The site on this Paenibacillus acylphosphatase poses a mixed chemical problem. Its helices present nonpolar side chains among glutamates, arginines and a histidine, with a positively charged loop alongside. A binder must cover the greasy surface while leaving nearby charges with either water or a suitable partner.

Target sequence: MVRKQIVFSGRVQNVGFRLEIYTIAERMKLTGRVQNLNDGSVEVEVQGEEQRISFLVHCMKSLKRASVKKVTMSDLPLNESEKDFTIVK

Starting nanobody (VHH) sequence: QVQLQESGGGLVQAGGSLRLSCAASGSNFRILFFGWYRQAPGKEREQVAGIASDGFTYYADSVKGRFTISRDNDTVYLQMNSLKPEDTAVYYCAAYATDSSGYGLPRWYWGQGTQVTVSS

Predicted starting complex, target first:
């Protein structure tokens, strides 16, 4: 069980990217949140099994609707009260 | 618009092997990734393996080193070696797929399930 901050940079806004992350995260029983940032990137805080988080990232890098140019990842403290995955407006 | 057809389930002795197959068919589809899930009686359905379109694979800890997922176009396989009685479950193929252009919103599709029974 780990928690990660992930930032996707490139052509990743207004292409359904947050919805895709949500859909995959729900199916893989990952918790967290996703939001657009003002610089045009998409930020994800995601918690769960580390290999499932890696799988999510690989799936997002493969989307034809988007163009992921950079992915950064950082460790975060666990949030033991987190129970779902949400899209932040 | 996508149908998944599983095969290869059955009864096998502990320590044995089985190979599951799942063929995707239909029109106007592009598979983003495949997964294998299983559900034993009285337990929650769990993902045991997944393969992304770039070839990246995921395995649950309980099967790592014993199971191998592979993909050939629109067919996904699960090679199950060193089977244990606790691997007894209904195994489901799943696919996350979009239209053939790749620009449509993807949807999840499920197979009907195939029974795997491992006797001691």
């Amino acid at each position: 069980m780990v928690r990660k901050q992930i930032v996707f940079s490139g052509r990743v806004q207004n292409v359904g990217f947050r919805l895709e992350i949500y859909t995959i995260a729900e199916r893989m029983k990952l918790t967290g949140r996703v939001q657009n940032l003002n610089d045009g990137s998409v930020e994800v805080e995601v918690q769960g099994e580390e290999q499932r988080i890696s799988f999510l990232v690989h799936c997002m890098k493969s989307l034809k609707r988007a163009s992921v140019k950079k992915v950064t990842m950082s460790d975060l403290p666990l949030n033991e009260s987190e129970k779902d995955f949400t899209i932040v407006k | 618009q996508v149908q998944l057809q599983e095969s290869g389930g059955g009864l096998v002795q502990a320590g044995g092997s089985l190979r599951l197959s799942c063929a995707a068919s239909g029109s106007n589809f592009r598979i983003l990734f495949f997964g294998w899930y299983r559900q034993a009686p009285g337990k929650e359905r769990e993902q045991v393996a997944g393969i992304a379109s770039d070839g990246f694979t995921y395995y649950a800890d309980s099967v790592k080193g014993r199971f191998t997922i592979s993909r050939d176009n629109d067919t996904v396989y699960l090679q199950m070696n060193s089977l244990k009685p606790e691997d007894t479950a209904v195994y489901y193929c799943a696919a996350y797929a979009t239209d053939s252009s790749g620009y449509g919103l993807p949807r999840w599709y499920w197979g009907q399930g195939t029974q795997v029974t491992v006797s001691s």

All structures and binding effects described here are computed, not measured. Residues are numbered sequentially along each chain, without an antibody numbering scheme. Substitutions are always in the binder, whose variable loops are CDR1, CDR2 and CDR3. Each candidate is built from and compared with the current lead, initially the starting nanobody.

## Candidate 1: CDR2 and CDR3

Phe56 to Leu, Tyr58 to Phe and Pro106 to Gly together come out behind in the prediction. In the current lead, Phe56 rests against target Ser54, Phe55 and His58, Tyr58 hydrogen-bonds to target Glu49 and Arg52, and Pro106 meets target Glu20. The candidate cannot be placed reliably on the target, and no substitution can be singled out.

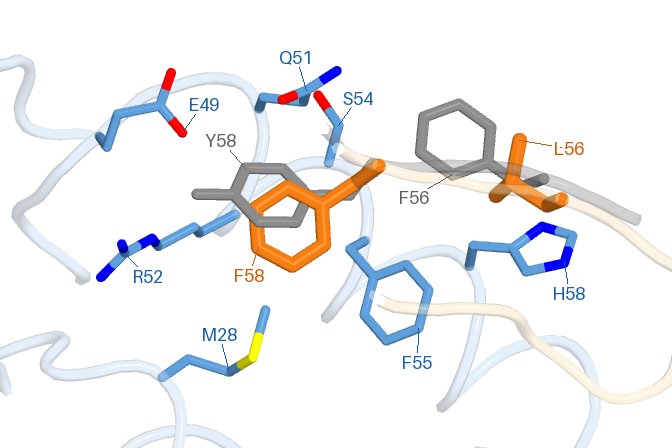
Tyr58 to Phe and Phe56 to Leu near target Glu49, Arg52, Phe55 and His58, with old side chains gray, new ones orange and target residues blue. These views use one predicted model apiece and draw its polar contacts as dashes; only those that persist from model to model count as bonds in the text.

## Candidate 2: position 54

Asp54 to Asn is predicted to diminish binding. The aspartate hydrogen-bonds to target His58, while the asparagine version has no dependable modelled complex. Since the size hardly changes, the negative charge probably helps beside the histidine.

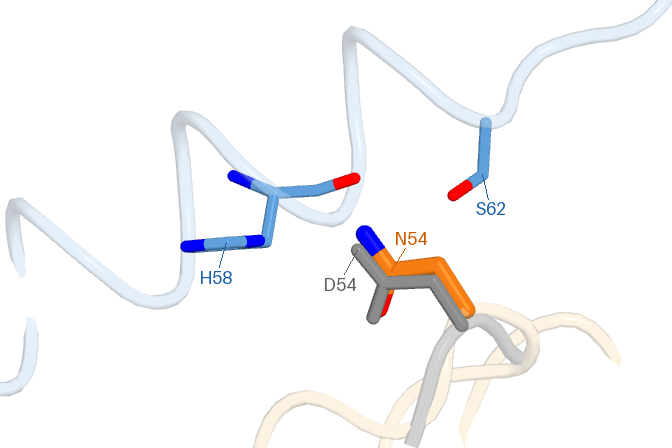
Asp54 to Asn, overlaid on the earlier pose near target His58 and Ser62.

## Candidate 3: hydrogen-bonding positions

Ser53 to Thr, Asp54 to Leu and Tyr96 to Trp score below the current lead. The original residues hydrogen-bond to target Ser62, His58 and Glu20, respectively. Leucine's side chain cannot form such a bond, and tryptophan lacks tyrosine's hydroxyl. Lost polar pairing is plausible, although the new geometry is uncertain.

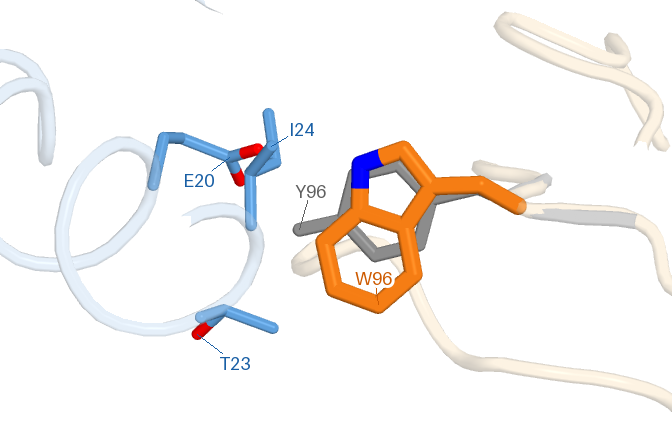
Tyr96 to Trp, overlaid on the earlier pose near target Glu20, Thr23 and Ile24.

## Candidate 4: CDR1 and CDR2

Arg30 to Asn, Phe56 to Tyr and Tyr58 to Val are predicted to boost binding, and all three carry forward. Asn30 removes a positive charge close to target Lys64. Tyr56 keeps a ring against target Ser54, Phe55 and His58. Val58 gives up tyrosine's hydrogen bonds but still lies against target Gln51, Arg52 and Phe55.

Elsewhere, binder Gln47 and Asp54 gain packing with target Met28 and His58, respectively, and the binder's Tyr59 backbone hydrogen-bonds to target Gln51. Binder Glu44 loses its salt bridge to target Lys29. Reduced repulsion may contribute, but the substitutions' effects cannot be separated.

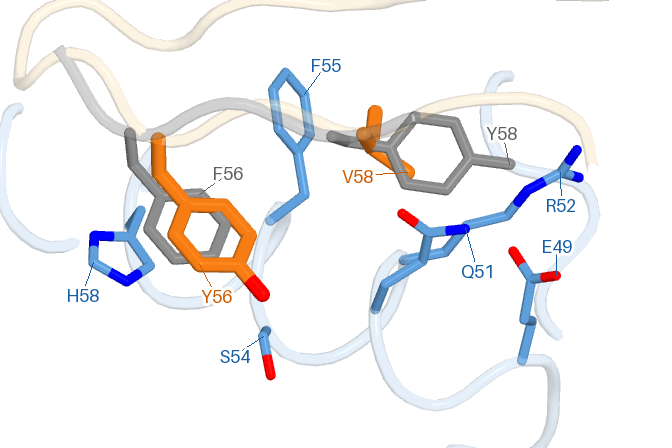
Tyr58 to Val and Phe56 to Tyr beside target Gln51, Arg52, Phe55 and His58.

## Candidate 5: position 51

Ile51 to Trp is expected to reduce affinity. Isoleucine only grazes target Phe55, and the candidate has no trustworthy placement, so contacts explain little. This position usually faces a nanobody's core, where a different shape could disturb CDR2.

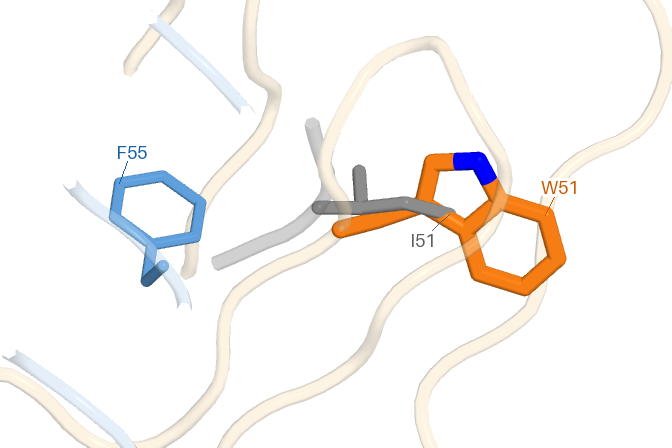
Ile51 to Trp near target Phe55.

## Candidate 6: position 56

With Tyr56 to Arg, the design scores far below the current lead. A flat ring lying against target Ser54, Phe55 and His58 becomes a flexible, charged chain, and no clear binding arrangement emerges. Arginine probably complements the target's rings poorly.

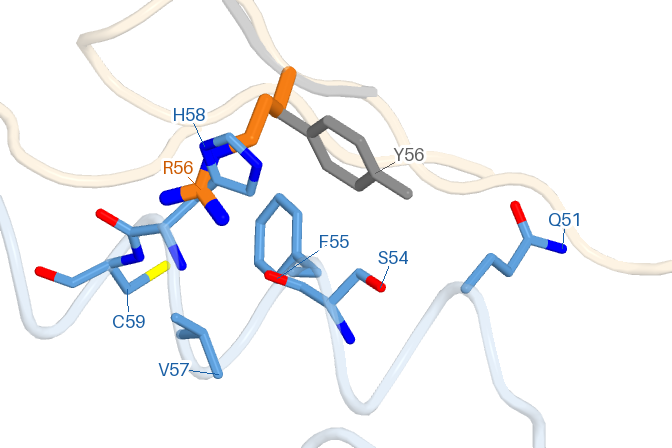
Tyr56 to Arg, superimposed on the earlier pose beside target Ser54, Phe55 and His58.

## Candidate 7: position 102

Gly102 to Thr comes out far behind in the prediction. Glycine's faint contact with target Lys64 and Arg65 hardly explains this, and the new complex is uncertain. CDR3 may need glycine's small size or its ability to adopt unusual backbone angles.

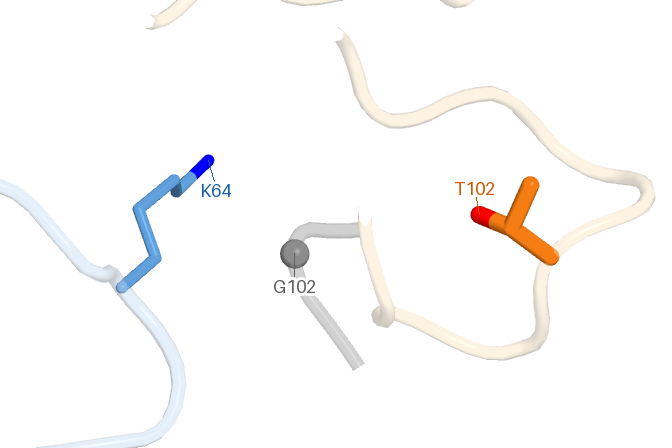
Gly102 to Thr, overlaid on the earlier pose near target Lys64.

## Candidate 8: position 52

Ala52 to Ile is predicted to diminish binding sharply. Alanine's methyl group sits directly against target Phe55, whereas the isoleucine version finds no convincing fit. Even beside a nonpolar partner, a larger greasy side chain needs room, which seems lacking here.

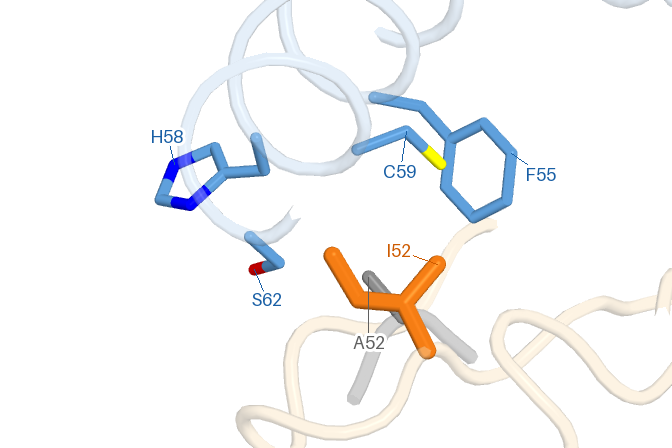
Ala52 to Ile beside target Phe55, His58, Cys59 and Ser62.

## Candidate 9: position 56

Tyr56 to Asn is expected to reduce affinity greatly. The candidate's placement is unresolved, but a short polar amide probably cannot cover target Ser54, Phe55 and His58 as the ring does.

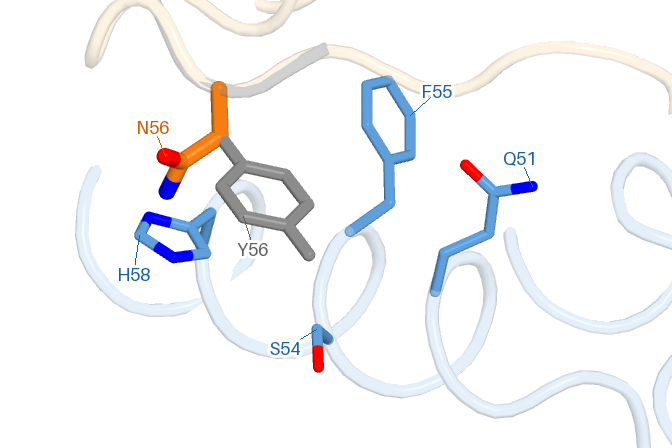
Tyr56 to Asn, set on the earlier pose near target Ser54, Phe55 and His58.

## Candidate 10: position 98

Thr98 to Pro comes out far ahead in the prediction and joins the current lead. Threonine has no consistent target contact, while proline nestles against target Glu20 and Leu63. Binder Leu32 now meets target Ser62, the binder's Asp99 backbone hydrogen-bonds to target Arg65, and binder Pro106 shifts from target Glu20 to Thr23. Proline restricts backbone rotation, so it may both add packing and hold CDR3 in a suitable shape.

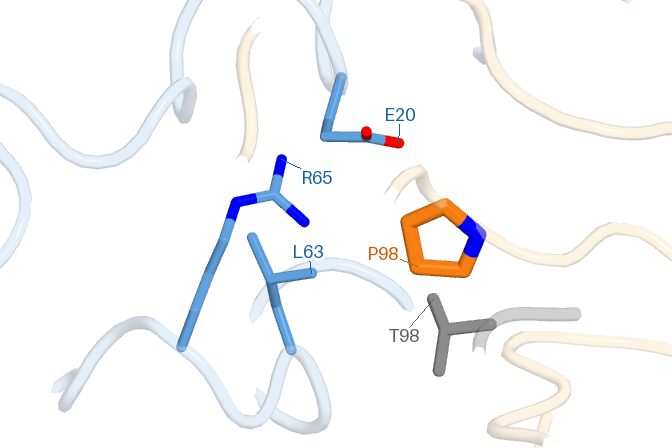
Thr98 to Pro near target Glu20, Leu63 and Arg65, with the old binder overlaid on the new pose.

## Candidate 11: position 51

Ile51 to Phe scores far below the current lead. Isoleucine's contact with target Phe55 is marginal, and the candidate yields no reliable complex. As with tryptophan, the cause may lie in how this residue supports CDR2.

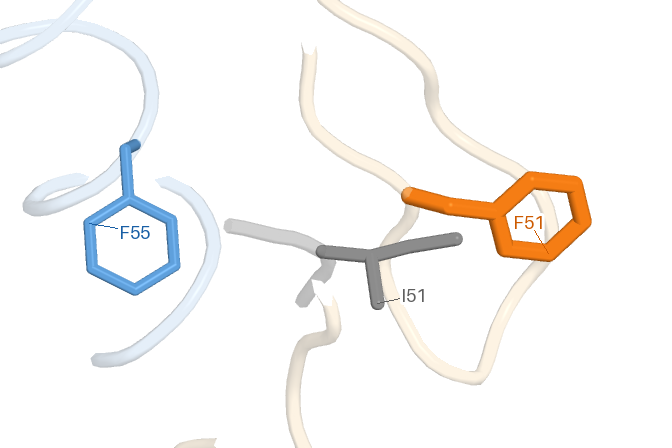
Ile51 to Phe near target Phe55.

## Candidate 12: position 96

For Tyr96 to Leu, the prediction is diminished binding. Leucine stays against target Ile24 but loses tyrosine's hydrogen bond to target Glu20 and its packing with Thr23. Binder Pro106 and Trp108 gain contacts, while binder Val58, Pro98 and Asp99 lose theirs with target Arg52, Leu63 and Arg65, respectively. Tyrosine appears to suit this mixed patch by offering both a ring and a polar tip.

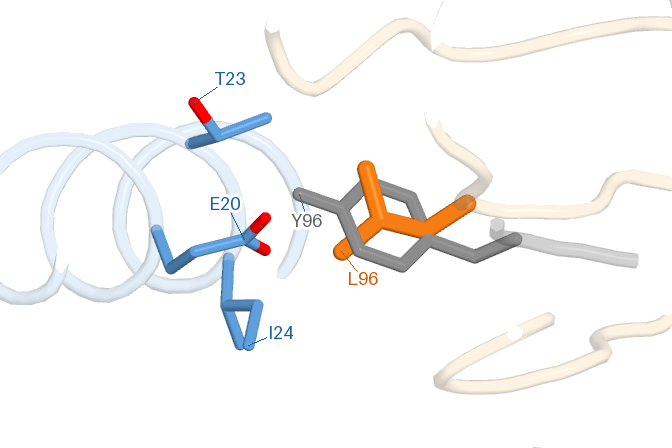
Tyr96 to Leu beside target Glu20, Thr23 and Ile24.

## Candidate 13: all three loops

Asn30 to Ala, Ile51 to Asn and Ser101 to Asp together fall far behind in the prediction. The original residues only brush target Lys64, Phe55 and Arg65, respectively, and the new arrangement is uncertain, so contacts give no explanation. Adding a negative charge near the target's arginine does not rescue the combination.

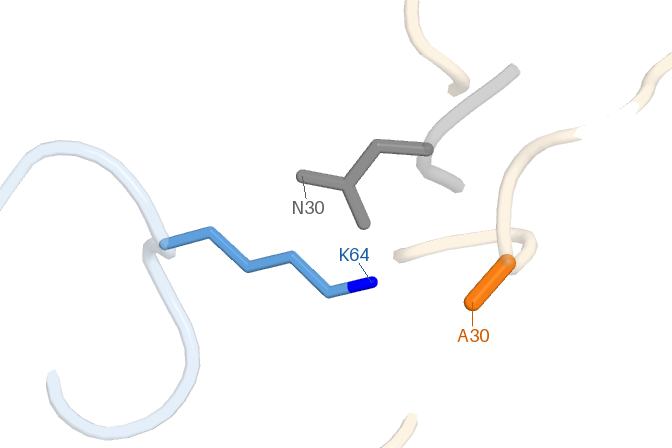
Asn30 to Ala, overlaid on the earlier pose near target Lys64.

## Candidate 14: position 102

Gly102 to Leu is expected to reduce affinity substantially. In the current lead, glycine skims target Val15, Gly16, Leu19 and Arg65. The leucine version cannot be positioned with confidence, echoing threonine and suggesting that this part of the loop accommodates side chains poorly.

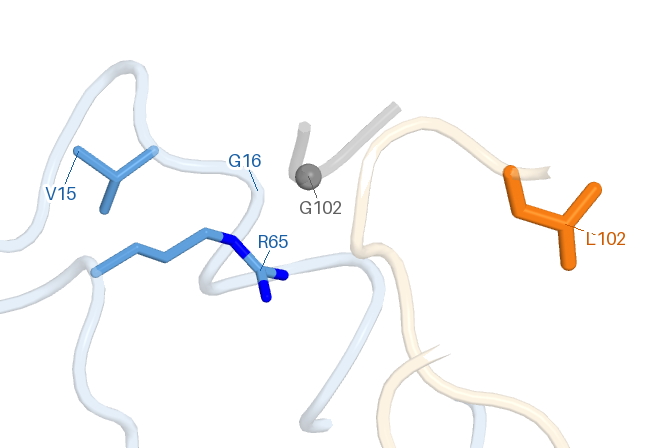
Gly102 to Leu, set on the earlier pose near target Val15, Gly16 and Arg65.

## Candidate 15: CDR2 and CDR3

Combining Val58 to Gln, Ser101 to Gln and Gly104 to Tyr gives a design scoring far below the current lead. Valine sits against target Gln51, Arg52 and Phe55, while the serine and glycine lightly touch target Arg65 and Leu19, respectively. Without a credible new complex, lost packing cannot be distinguished from a disturbed CDR3.

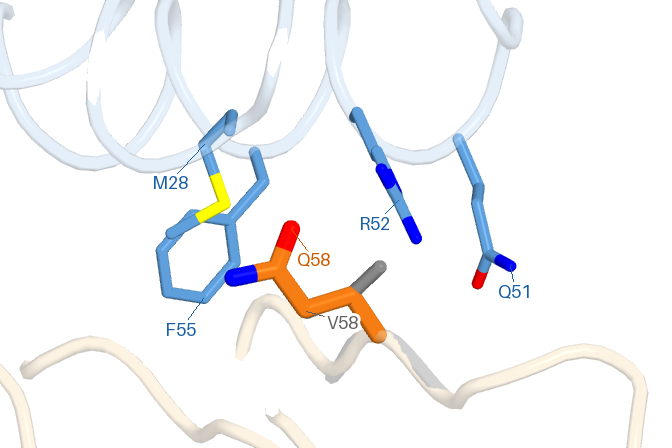
Val58 to Gln, overlaid on the earlier pose near target Gln51, Arg52 and Phe55.

## Candidate 16: position 56

Tyr56 to Thr is predicted to diminish binding greatly. Threonine retains a hydroxyl but lacks the ring that covers target Ser54, Phe55 and His58, and its placement is unclear. Alongside arginine and asparagine, it points to aromatic surface as the useful feature.

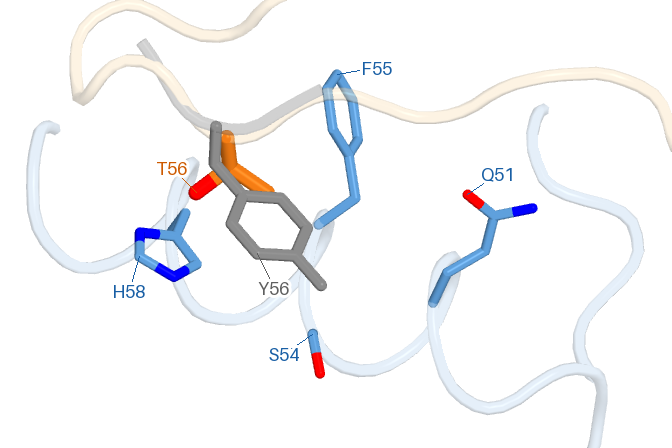
Tyr56 to Thr, superimposed on the earlier pose beside target Ser54, Phe55 and His58.

## Candidate 17: CDR1 and CDR3

Phe33 to Glu, Pro98 to Phe and Gly102 to Tyr come out far behind in the prediction. Glu33 forms a salt bridge with target Arg27 and still meets Phe55, but loses target Met28 and Cys59. Phe98 keeps target Leu63 and exchanges Glu20 for Arg65, while Tyr102 finds no consistent partner. Binder Leu32, Tyr96 and Asp99 also lose contact with target Ser62, Ile24 and Arg65, respectively. The salt bridge apparently cannot offset the combined disruption.

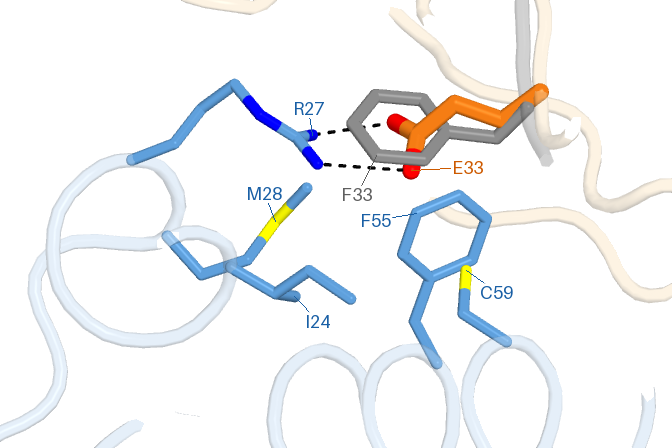
Phe33 to Glu among target Ile24, Arg27, Met28, Phe55 and Cys59.

## Candidate 18: along CDR2

Gly50 to Asp, Ser53 to Leu and Val58 to Lys are expected to reduce affinity steeply. Charges replace two residues near target Phe55, and the hydroxyl that bonds to target Ser62 disappears. Burying charge and losing that bond could both be costly, but no reliable structure settles the question.

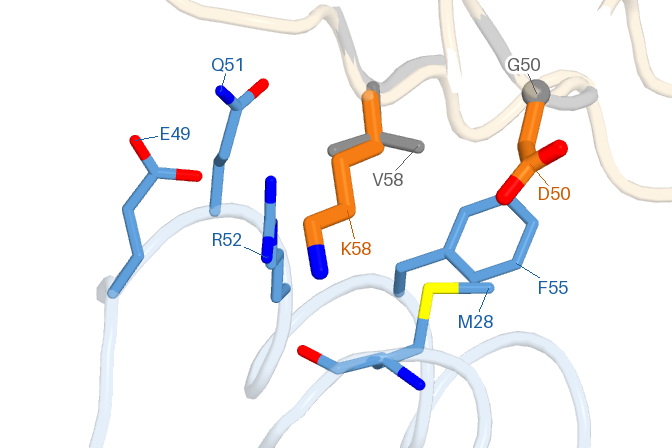
Val58 to Lys and Gly50 to Asp, overlaid on the earlier pose near target Glu49, Arg52 and Phe55.

## Candidate 19: position 108

Trp108 to Ile scores above the current lead and is kept. Both side chains lean on target Arg27, so the smaller one seems sufficient. Binder Asn30 also gains hydrogen bonds to the target backbone at Ser62 and Lys64. Because that gain is in another loop, the benefit may reflect a subtle resettling of the binder.

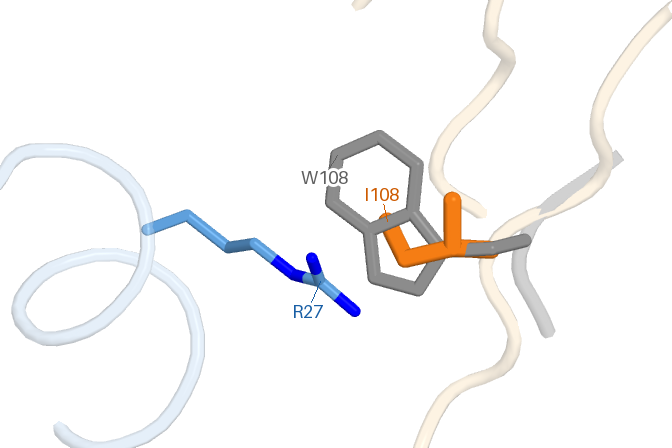
Trp108 to Ile beside target Arg27.

## What the target wants

Candidate 19 is the best design overall and comes out far ahead of the start in the prediction. It carries Arg30 to Asn, Phe56 to Tyr, Tyr58 to Val, Thr98 to Pro and Trp108 to Ile.

Final sequence: QVQLQESGGGLVQAGGSLRLSCAASGSNFNILFFGWYRQAPGKEREQVAGIASDGYTVYADSVKGRFTISRDNDTVYLQMNSLKPEDTAVYYCAAYAPDSSGYGLPRIYWGQGTQVTVSS

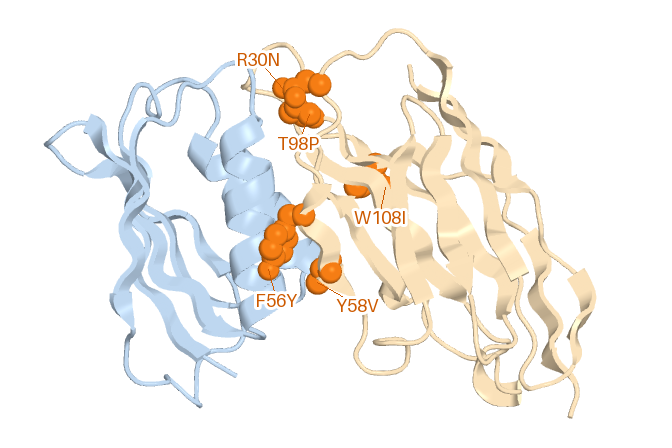
The final complex, with the target pale blue, the binder pale orange and side chains that differ from the start as orange spheres.

The predictions favor closely fitted nonpolar packing around target Phe55. On the binder, that means an aromatic ring at 56 and a small residue at 52, supported by Phe33 and Val58, whose individual contributions are not isolated. At the edge of this patch, binder Asp54 suits target His58, and binder Ser53 pairs with target Ser62.

In CDR3, they favor Tyr96 for bonding to target Glu20, Pro98 for packing and probably loop shape, glycine at 102, and isoleucine over tryptophan at 108. A neutral amide at binder position 30 appears compatible with the target's positive loop.

The predictions argue against removing the ring at binder position 56, enlarging Ala52 or Gly102, replacing Ile51 and, more tentatively, placing charges around target Phe55. Binder Ile51 and Gly102 make little contact, yet the predictions consistently favor keeping both.